Researcher: The target is an RNA polymerase sigma factor 70 region 4 type 2 domain-containing protein from unclassified Caudoviricetes.

Its sequence: MTGVGWKHERERQHALYPGQREALTRRLAGEDNASIAEAMEVSKRTVASYLGGAKVALGTYSIDAAAQEAQRRGEVPFYREAR

The starting minibinder: DGDKEWIIAYLRMAMREVRGNISPEEAEELMAAIIEALDEILEMYEDDPEFRRGIKKLKAKVEKLKANAANWNEGSREELLKVLEEVEELVKAQ

In silico complex, binder last:
């Protein structure tokens, strides 16, 4: 597989929800779903939904790939150190 | 609900890729990603042993297909598509 994205989904990128962005940011920082859920005051199920929705929105196969893709594409620049 | 919707969308994206012309190496990478997604689904449904048993059984089938990815063929494709359809059905029943 060339990279971590779907062959047919590149052109379907769309903006992430604020919850999706926060969950990805925390996942990139190394937090697990339980820690993210506690920090965001939502259930672990809601965190999984944010991360899974982000995978779909960014056309990537995995949560870690979604975080990297968001950072690489600049769609969520707050995921960078310029925070 | 929202968590079922992303799971179904992910599964349909995966099925679309499986239907396409993918190499054995691409199939192996896709199956690895599917296995990781199934583990994430299992984490979401900690308190539902019947659902978890179904997902674990299907995950084992993907692991077996992945172990034989070098021999990827039309039979493998059809079997993986069937597994993904069954995962979707289990998720919709939740």
């Amino acid at each position: 597989m060339t990279g971590v994205g779907w062959k047919h989904e590149r052109e379907r990128q769309h903006a992430l929800y604020p919850g999706q962005r926060e969950a990805l940011t925390r996942r990139l920082a190394g937090e697990d779903n339980a820690s993210i859920a506690e920090a965001m005051e939502v259930s672990k199920r809601t965190v999984a939904s944010y991360l899974g929705g982000a995978k779909v929105a960014l056309g990537t196969y995995s949560i870690d790939a979604a975080a990297q893709e968001a950072q690489r594409r600049g769609e969520v620049p707050f995921y960078r150190e310029a925070r | 609900d929202g968590d079922k919707e992303w799971i179904i969308a992910y599964l349909r994206m995966a099925m679309r890729e499986v239907r396409g012309n993918i190499s054995p190496e691409e199939a192996e990478e896709l199956m690895a990603a599917i296995i990781e997604a199934l583990d994430e689904i299992l984490e979401m449904y900690e308190d539902d042993p019947e659902f978890r048993r179904g997902i674990k059984k299907l995950k084992a089938k993907v692991e077996k297909l992945k172990a034989n990815a070098a021999n990827w063929n039309e039979g493998s494709r059809e079997e993986l598509l069937k597994v993904l359809e069954e995962v979707e059905e289990l998720v919709k029943a939740q």

Modeller: Every structure here, and every verdict on binding, is computed rather than measured.

Researcher: The first round puts aspartate in place of Glu46, in a binder loop. Would it outcompete the starting design?

Modeller: Plausibly not; they are predicted to be evenly matched. Glu46 forms a salt bridge with target Lys44, while the shorter aspartate finds no lasting partner, so that bridge seems dispensable. The starting design remains the current lead.

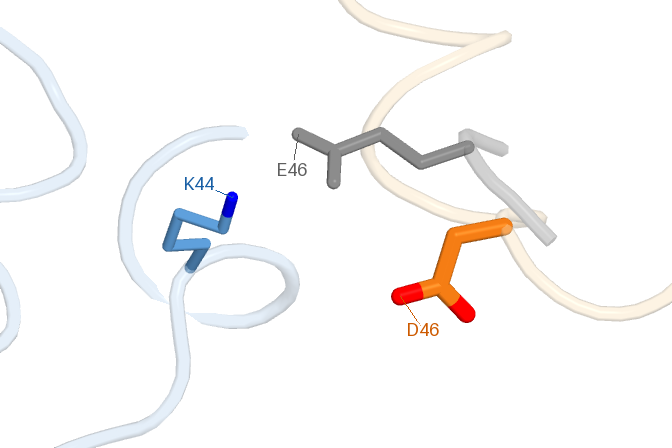
Aspartate (orange) in place of binder Glu46 (gray), with target Lys44 (blue). Only one of the repeated predictions is pictured each time, with dashes for its possible hydrogen bonds; the description keeps to bonds found in a majority of the models.

Researcher: Describe binding with histidine in place of Glu29, on the binder's second helix.

Modeller: It is predicted to bind just as the current lead does. Glutamate grazes target Gly3 and histidine grazes target Tyr61, so probably neither contributes much. Glu29 stays.

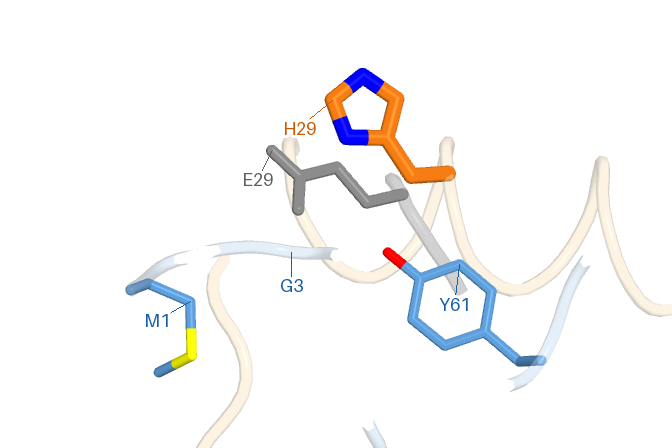
Histidine in place of binder Glu29, with target Met1, Gly3 and Tyr61.

Researcher: Give me a call on glutamine in place of binder Glu29: keep, cut or indifferent?

Modeller: Indifferent; predicted binding is flat, so the edit is set aside. Glutamine removes the charge and trades a faint contact with target Gly3 for one with Met1. This position looks peripheral.

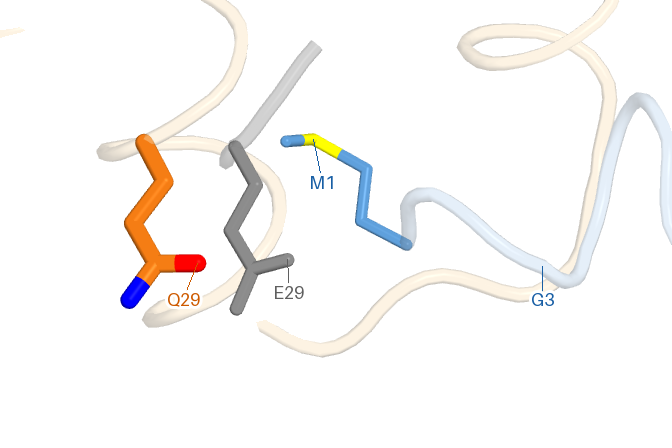
Glutamine in place of binder Glu29, with target Met1 and Gly3.

Researcher: How does alanine in place of Glu40, on the binder's second helix, change binding?

Modeller: It leaves predicted binding as is, and Glu40 stays. Glutamate makes a salt bridge with target Lys55 and rests against Ile63, whereas alanine only brushes target Ala48. Losing those contacts so cheaply suggests glutamate offers little net benefit here.

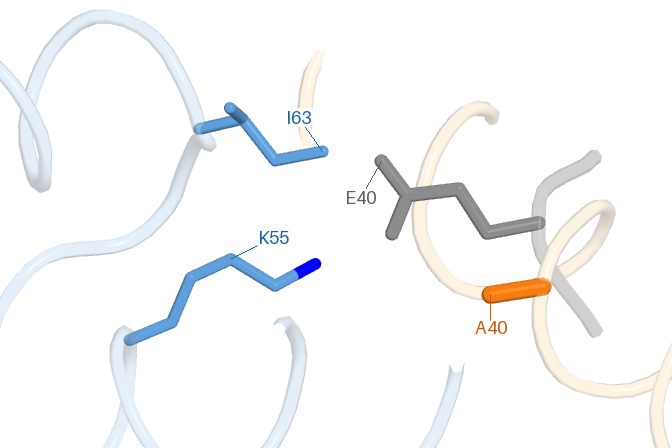
Alanine in place of binder Glu40, with target Lys55 and Ile63.

Researcher: Rank tryptophan in place of binder Glu40 against the current lead.

Modeller: The current lead is predicted to bind more strongly, and stands. Tryptophan gives up the salt bridge and lies against target Leu51, Gly52, Lys55 and Ile63. Elsewhere, binder Glu17 and Leu30 lose their packing against target Lys7 and Trp6, respectively. The bulky ring may shift how the binder sits.

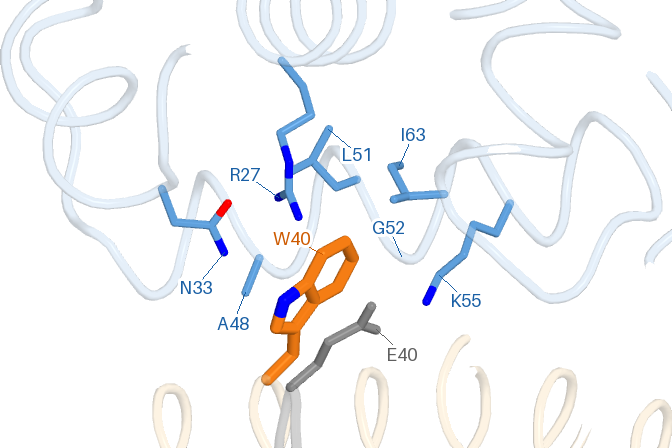
Tryptophan in place of binder Glu40, with target Leu51, Gly52, Lys55 and Ile63.

Researcher: Is leucine in place of binder Glu40 harmful or helpful?

Modeller: Helpful, by prediction, and it joins the current lead. Leucine exchanges glutamate's contacts for packing against target Ala48 and Leu51, though binder Glu17 loses a hydrogen bond to the backbone of target His8. This nonpolar patch seems to suit a hydrophobic side chain larger than alanine but smaller than tryptophan.

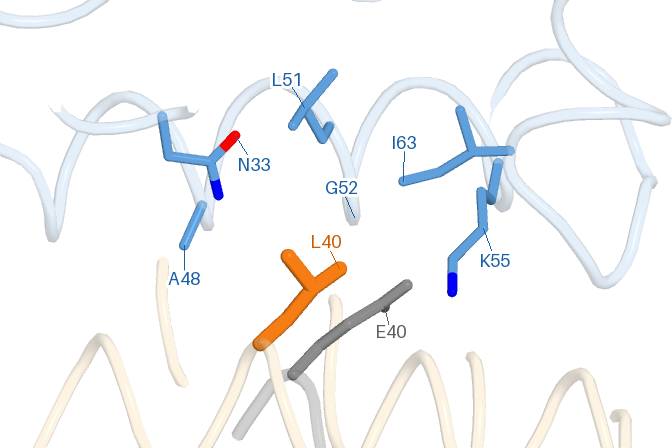
Leucine in place of binder Glu40, with target Ala48, Leu51, Lys55 and Ile63.

Researcher: Would aspartate in place of Glu36, on the binder's second helix, outcompete the current lead?

Modeller: No, it is predicted to lose by a wide margin, so Glu36 stays. Glutamate forms a salt bridge with target Lys55, hydrogen-bonds to the Ile63 backbone and lies against Ser62 and Ile63. Aspartate may be too short to reach these partners, but the variant cannot be placed reliably on the target, so its contacts are unknown.

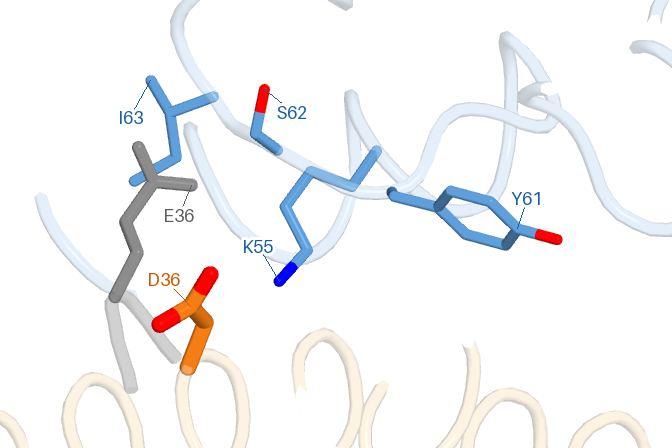
Aspartate in place of binder Glu36, with target Lys55, Ser62 and Ile63.

Researcher: Describe binding with arginine in place of Glu43, further along that binder helix.

Modeller: Modelled binding is weaker, and the edit is dropped. Glu43 touches and hydrogen-bonds to target Asn33; arginine merely skims Asn33, Arg45 and Ala48. Binder Glu46 also loses its bridge to target Lys44. A positive charge is probably unwelcome beside the target's Lys44 and Arg45.

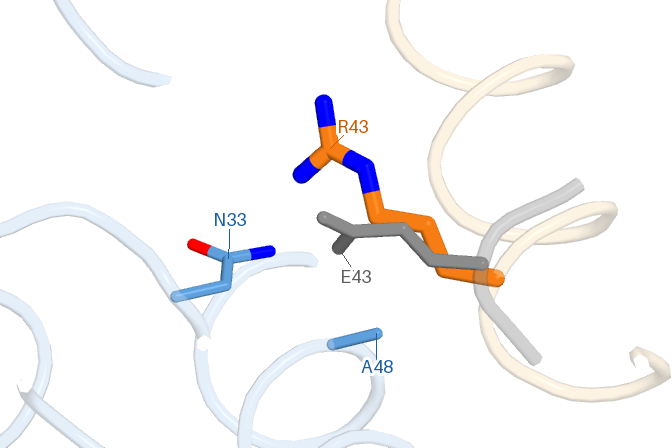
Arginine in place of binder Glu43, with target Asn33 and Ala48.

Researcher: This round has leucine in place of Ala33, on the binder's second helix. Keep, cut or indifferent?

Modeller: Cut; predicted binding worsens. Alanine sits against target Tyr61, and leucine reaches Ser62 too. The binder's first helix gains contacts with target Val56, Gly59 and Tyr61 but loses others with target Trp6 and Glu9. The added bulk may displace that helix.

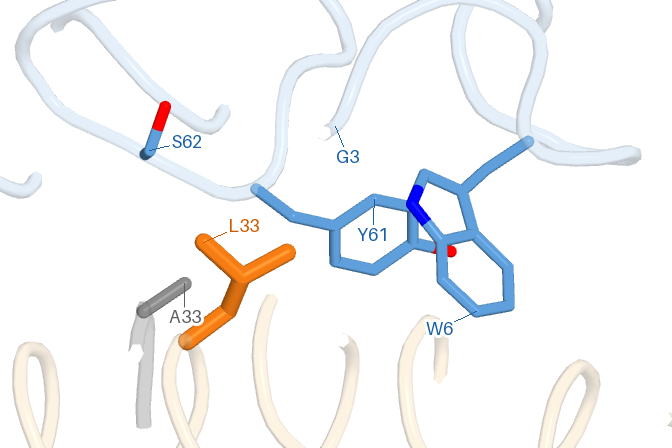
Leucine in place of binder Ala33, with target Trp6, Tyr61 and Ser62.

Researcher: Explain briefly what threonine in place of Ala37 does, also on the binder's second helix.

Modeller: It boosts predicted binding and is carried forward. Alanine hardly reaches target Lys55, while threonine hydrogen-bonds to it, which plausibly explains the gain. Binder Met13 also picks up target Gly59 and loses Glu9, and binder Tyr10 leaves target Trp6.

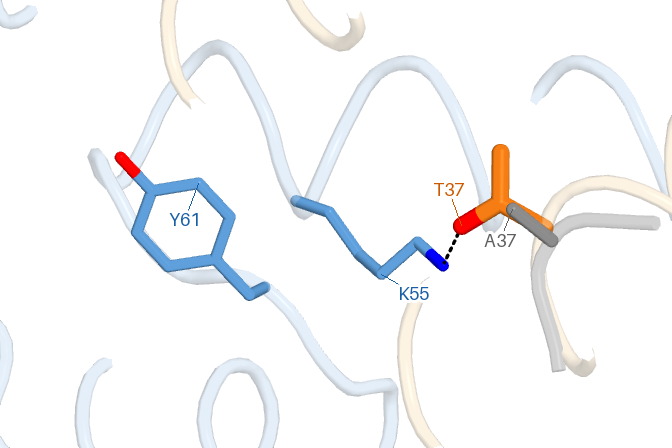
Threonine in place of binder Ala37, with target Lys55 and Tyr61.

Researcher: Rank aspartate in place of Met44, at the end of that binder helix, against the current lead.

Modeller: The current lead is expected to bind more strongly, so Met44 stays. Methionine lies across target Arg45, Ala48 and Ser49. Aspartate keeps the packing and backbone hydrogen bond with Arg45 and adds a salt bridge to it, but loses the other two residues. Broad packing seems worth more here than a charge pair.

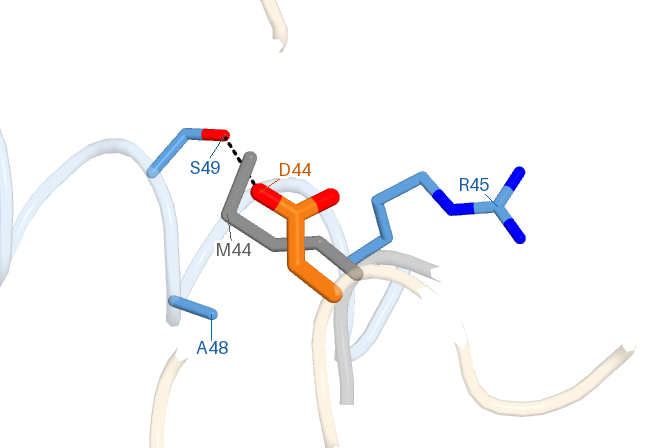
Aspartate in place of binder Met44, with target Arg45, Ala48 and Ser49.

Researcher: Is histidine in place of Tyr10, on the binder's first helix, harmful or helpful?

Modeller: Very harmful in the prediction, so Tyr10 stays. Tyrosine nestles against target Lys55, Val56 and Tyr61 and hydrogen-bonds to the Tyr61 backbone. Histidine instead touches target Trp6 and hydrogen-bonds to Lys55, while binder Ala33 loses target Ser62. The smaller ring probably cannot both fill the site and reach that backbone.

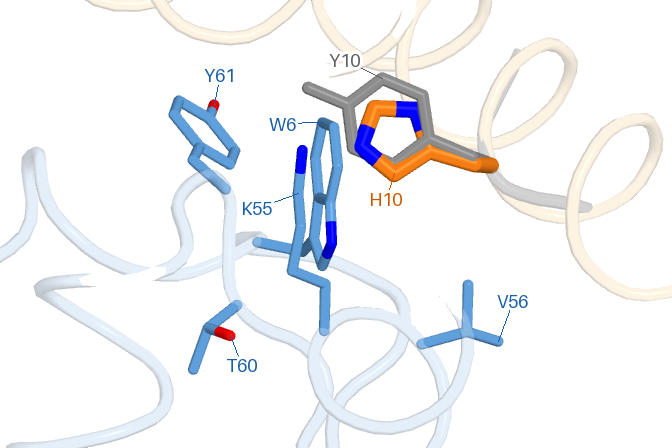
Histidine in place of binder Tyr10, with target Trp6, Lys55, Val56 and Tyr61.

Researcher: Would glutamine in place of the binder's own Trp6, on the same helix, outcompete the current lead?

Modeller: No, it is predicted to lose and is discarded. Tryptophan covers target Gly52, Gly53 and Val56; glutamine touches Gly52 and hydrogen-bonds to the Gly53 backbone. Binder Tyr10 and Met44 lose some packing too. Glycines leave an open patch on the target helix, which a broad ring likely covers better.

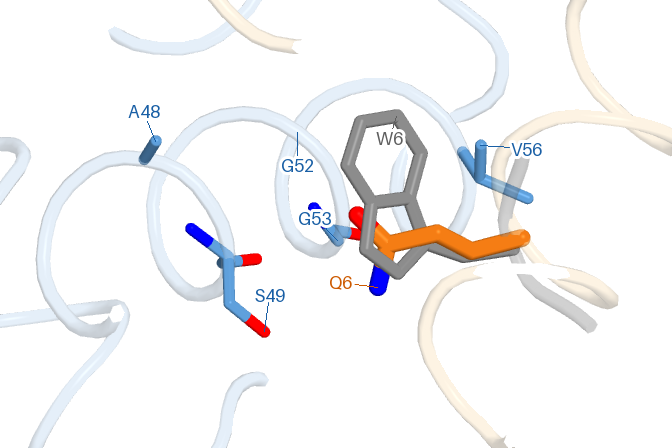
Glutamine in place of binder Trp6, with target Gly52, Gly53 and Val56.

Researcher: Describe binding with histidine in place of Arg16, on the binder's first helix.

Modeller: Computed binding is about level with the current lead, which keeps Arg16. Arginine grazes target Glu11, whereas histidine rests on target His8. Elsewhere the binder gains contacts with target Trp6 and Met1 and loses one with Gly59, apparently to little net effect.

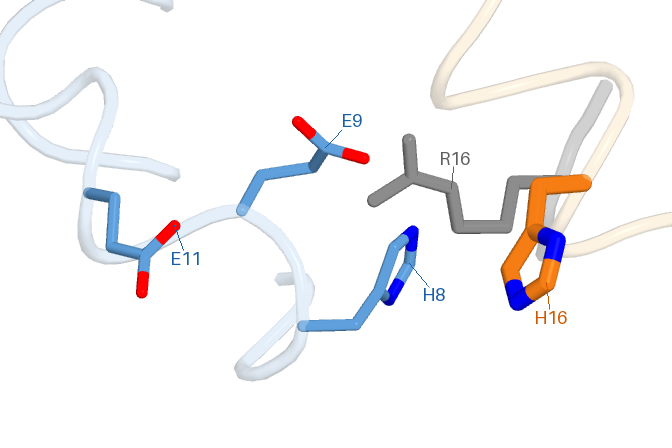
Histidine in place of binder Arg16, with target His8, Glu9 and Glu11.

Researcher: Your call on lysine in place of the neighbouring binder residue, Glu17?

Modeller: Keep; predicted binding improves, and this becomes the current lead. Glutamate only skims target Gly5, Trp6 and Tyr61. Lysine settles against Tyr61, and binder Met13 gains contact with target Val56. Lysine's long hydrocarbon stem and positive tip may suit the aromatic ring better.

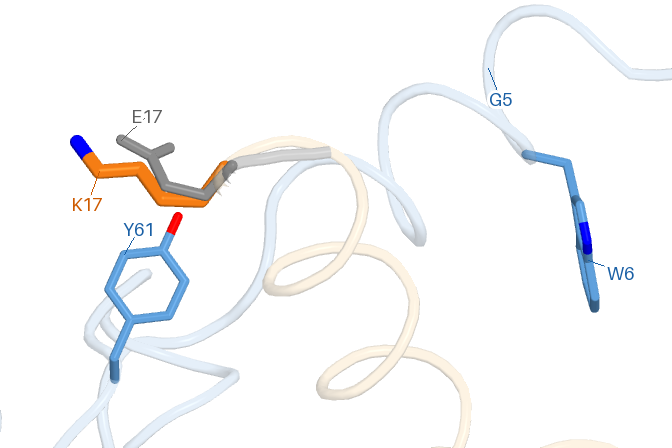
Lysine in place of binder Glu17, with target Gly5, Trp6 and Tyr61.

Researcher: How does glutamine in place of binder Ala33 change binding?

Modeller: It erodes predicted binding, so Ala33 stays. Both residues sit against target Tyr61 and Ser62, so the contacts don't explain the loss. Together with the leucine result, it suggests that space here is tight.

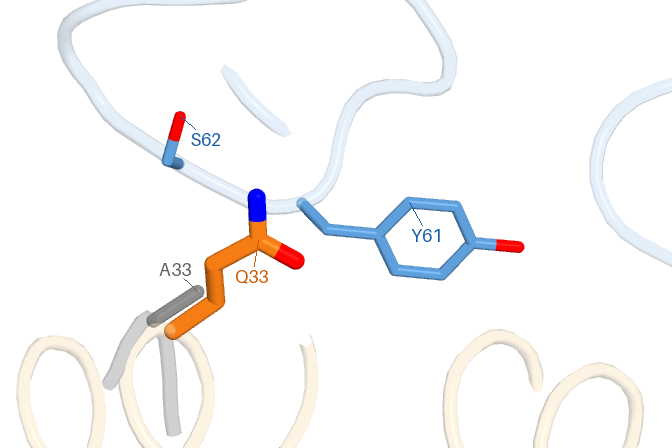
Glutamine in place of binder Ala33, with target Tyr61 and Ser62.

Researcher: Rank valine in place of binder Leu40 against the current lead.

Modeller: The current lead is predicted to be stronger and keeps its leucine. Leu40 now spans target Ala48, Leu51 and Ile63, while valine reaches only Ala48. Some contacts appear elsewhere, but binder Glu43 loses its hydrogen bond to target Asn33. Valine seems too short for this patch.

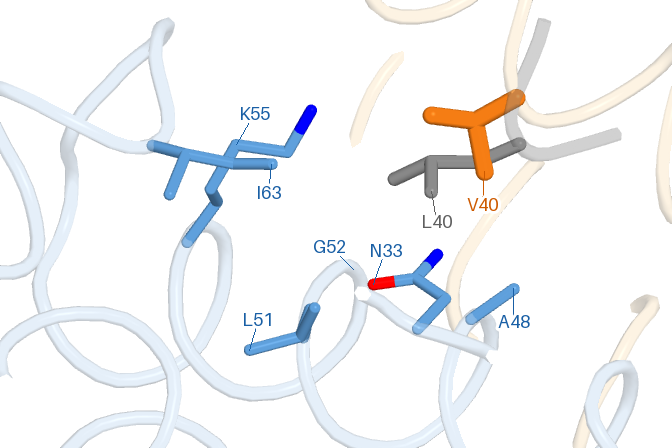
Valine in place of binder Leu40, with target Ala48, Leu51 and Ile63.

Researcher: Is lysine in place of binder Glu36 harmful or helpful?

Modeller: Harmful, as modelled, so Glu36 stays. The salt bridge to target Lys55 goes, along with the hydrogen bond and packing at Ile63, and lysine finds no stable contact. With aspartate also faring poorly, this position appears to need both negative charge and reach.

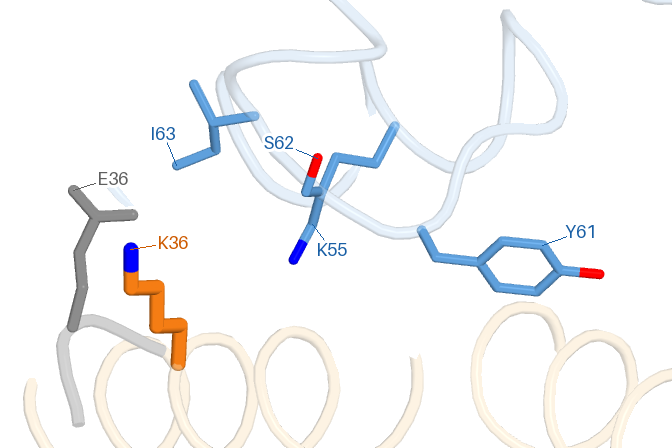
Lysine in place of binder Glu36, with target Lys55 and Ile63.

Researcher: Would tryptophan in place of Glu46, in the binder's loop, outcompete the current lead?

Modeller: Plausibly not; the prediction has them about level, and Glu46 stays. Glutamate now only brushes target Lys44, and tryptophan makes no lasting contact. Binder Trp6 loses target Ser49 and binder Glu43 its hydrogen bond to target Asn33, without evident cost.

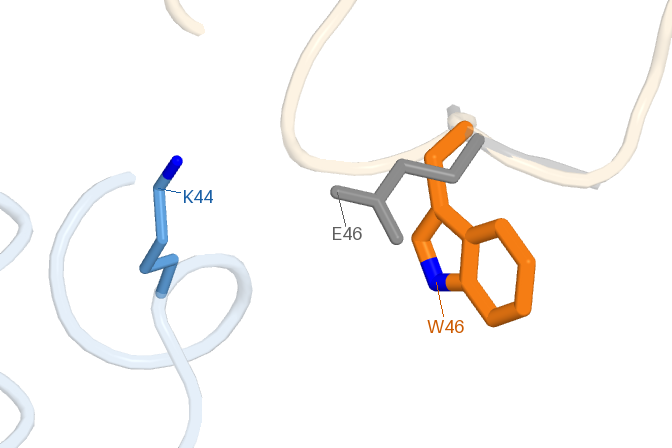
Tryptophan in place of binder Glu46, with target Lys44.

Researcher: Which design ranks best overall?

Modeller: The binder with lysine in place of Glu17, threonine in place of Ala37 and leucine in place of Glu40. It is predicted to bind far better than the start, with a confidently modelled interface.

Its sequence: DGDKEWIIAYLRMAMRKVRGNISPEEAEELMAAIIETLDLILEMYEDDPEFRRGIKKLKAKVEKLKANAANWNEGSREELLKVLEEVEELVKAQ

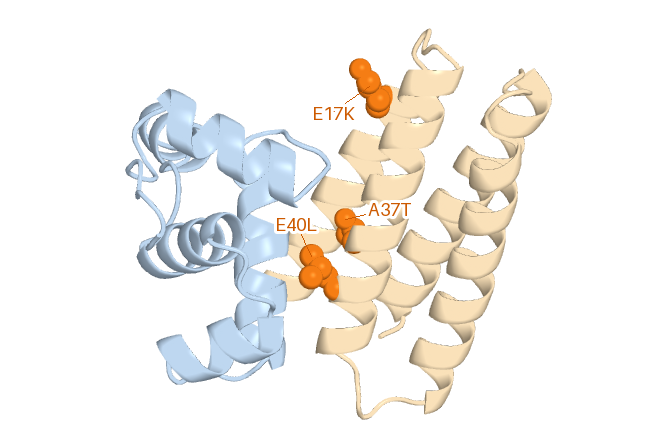
The final complex, with the target pale blue, the binder pale orange and the side chains that differ from the start as orange spheres.

Researcher: What does this target want from a binder?

Modeller: On the binder's first helix, the predictions favor large aromatics: Trp6 over target Gly52 and Gly53, and Tyr10 against target Lys55, Val56 and Tyr61. They also favor binder Lys17 beside that Tyr61.

On the second helix, they favor a small Ala33, with Glu36 and Thr37 as polar partners for target Lys55. Binder Leu40 and Met44 supply hydrophobic packing around target Ala48, and binder Glu43 hydrogen-bonds to target Asn33. Binder positions 16, 29 and 46 tolerate the edits tried.

The predictions weigh most heavily against histidine at binder position 10 and aspartate at 36. They also disfavor glutamine at 6, bulk at 33, positive charge at 36 or 43, aspartate at 44, and side chains at 40 that are shorter or much bulkier than leucine.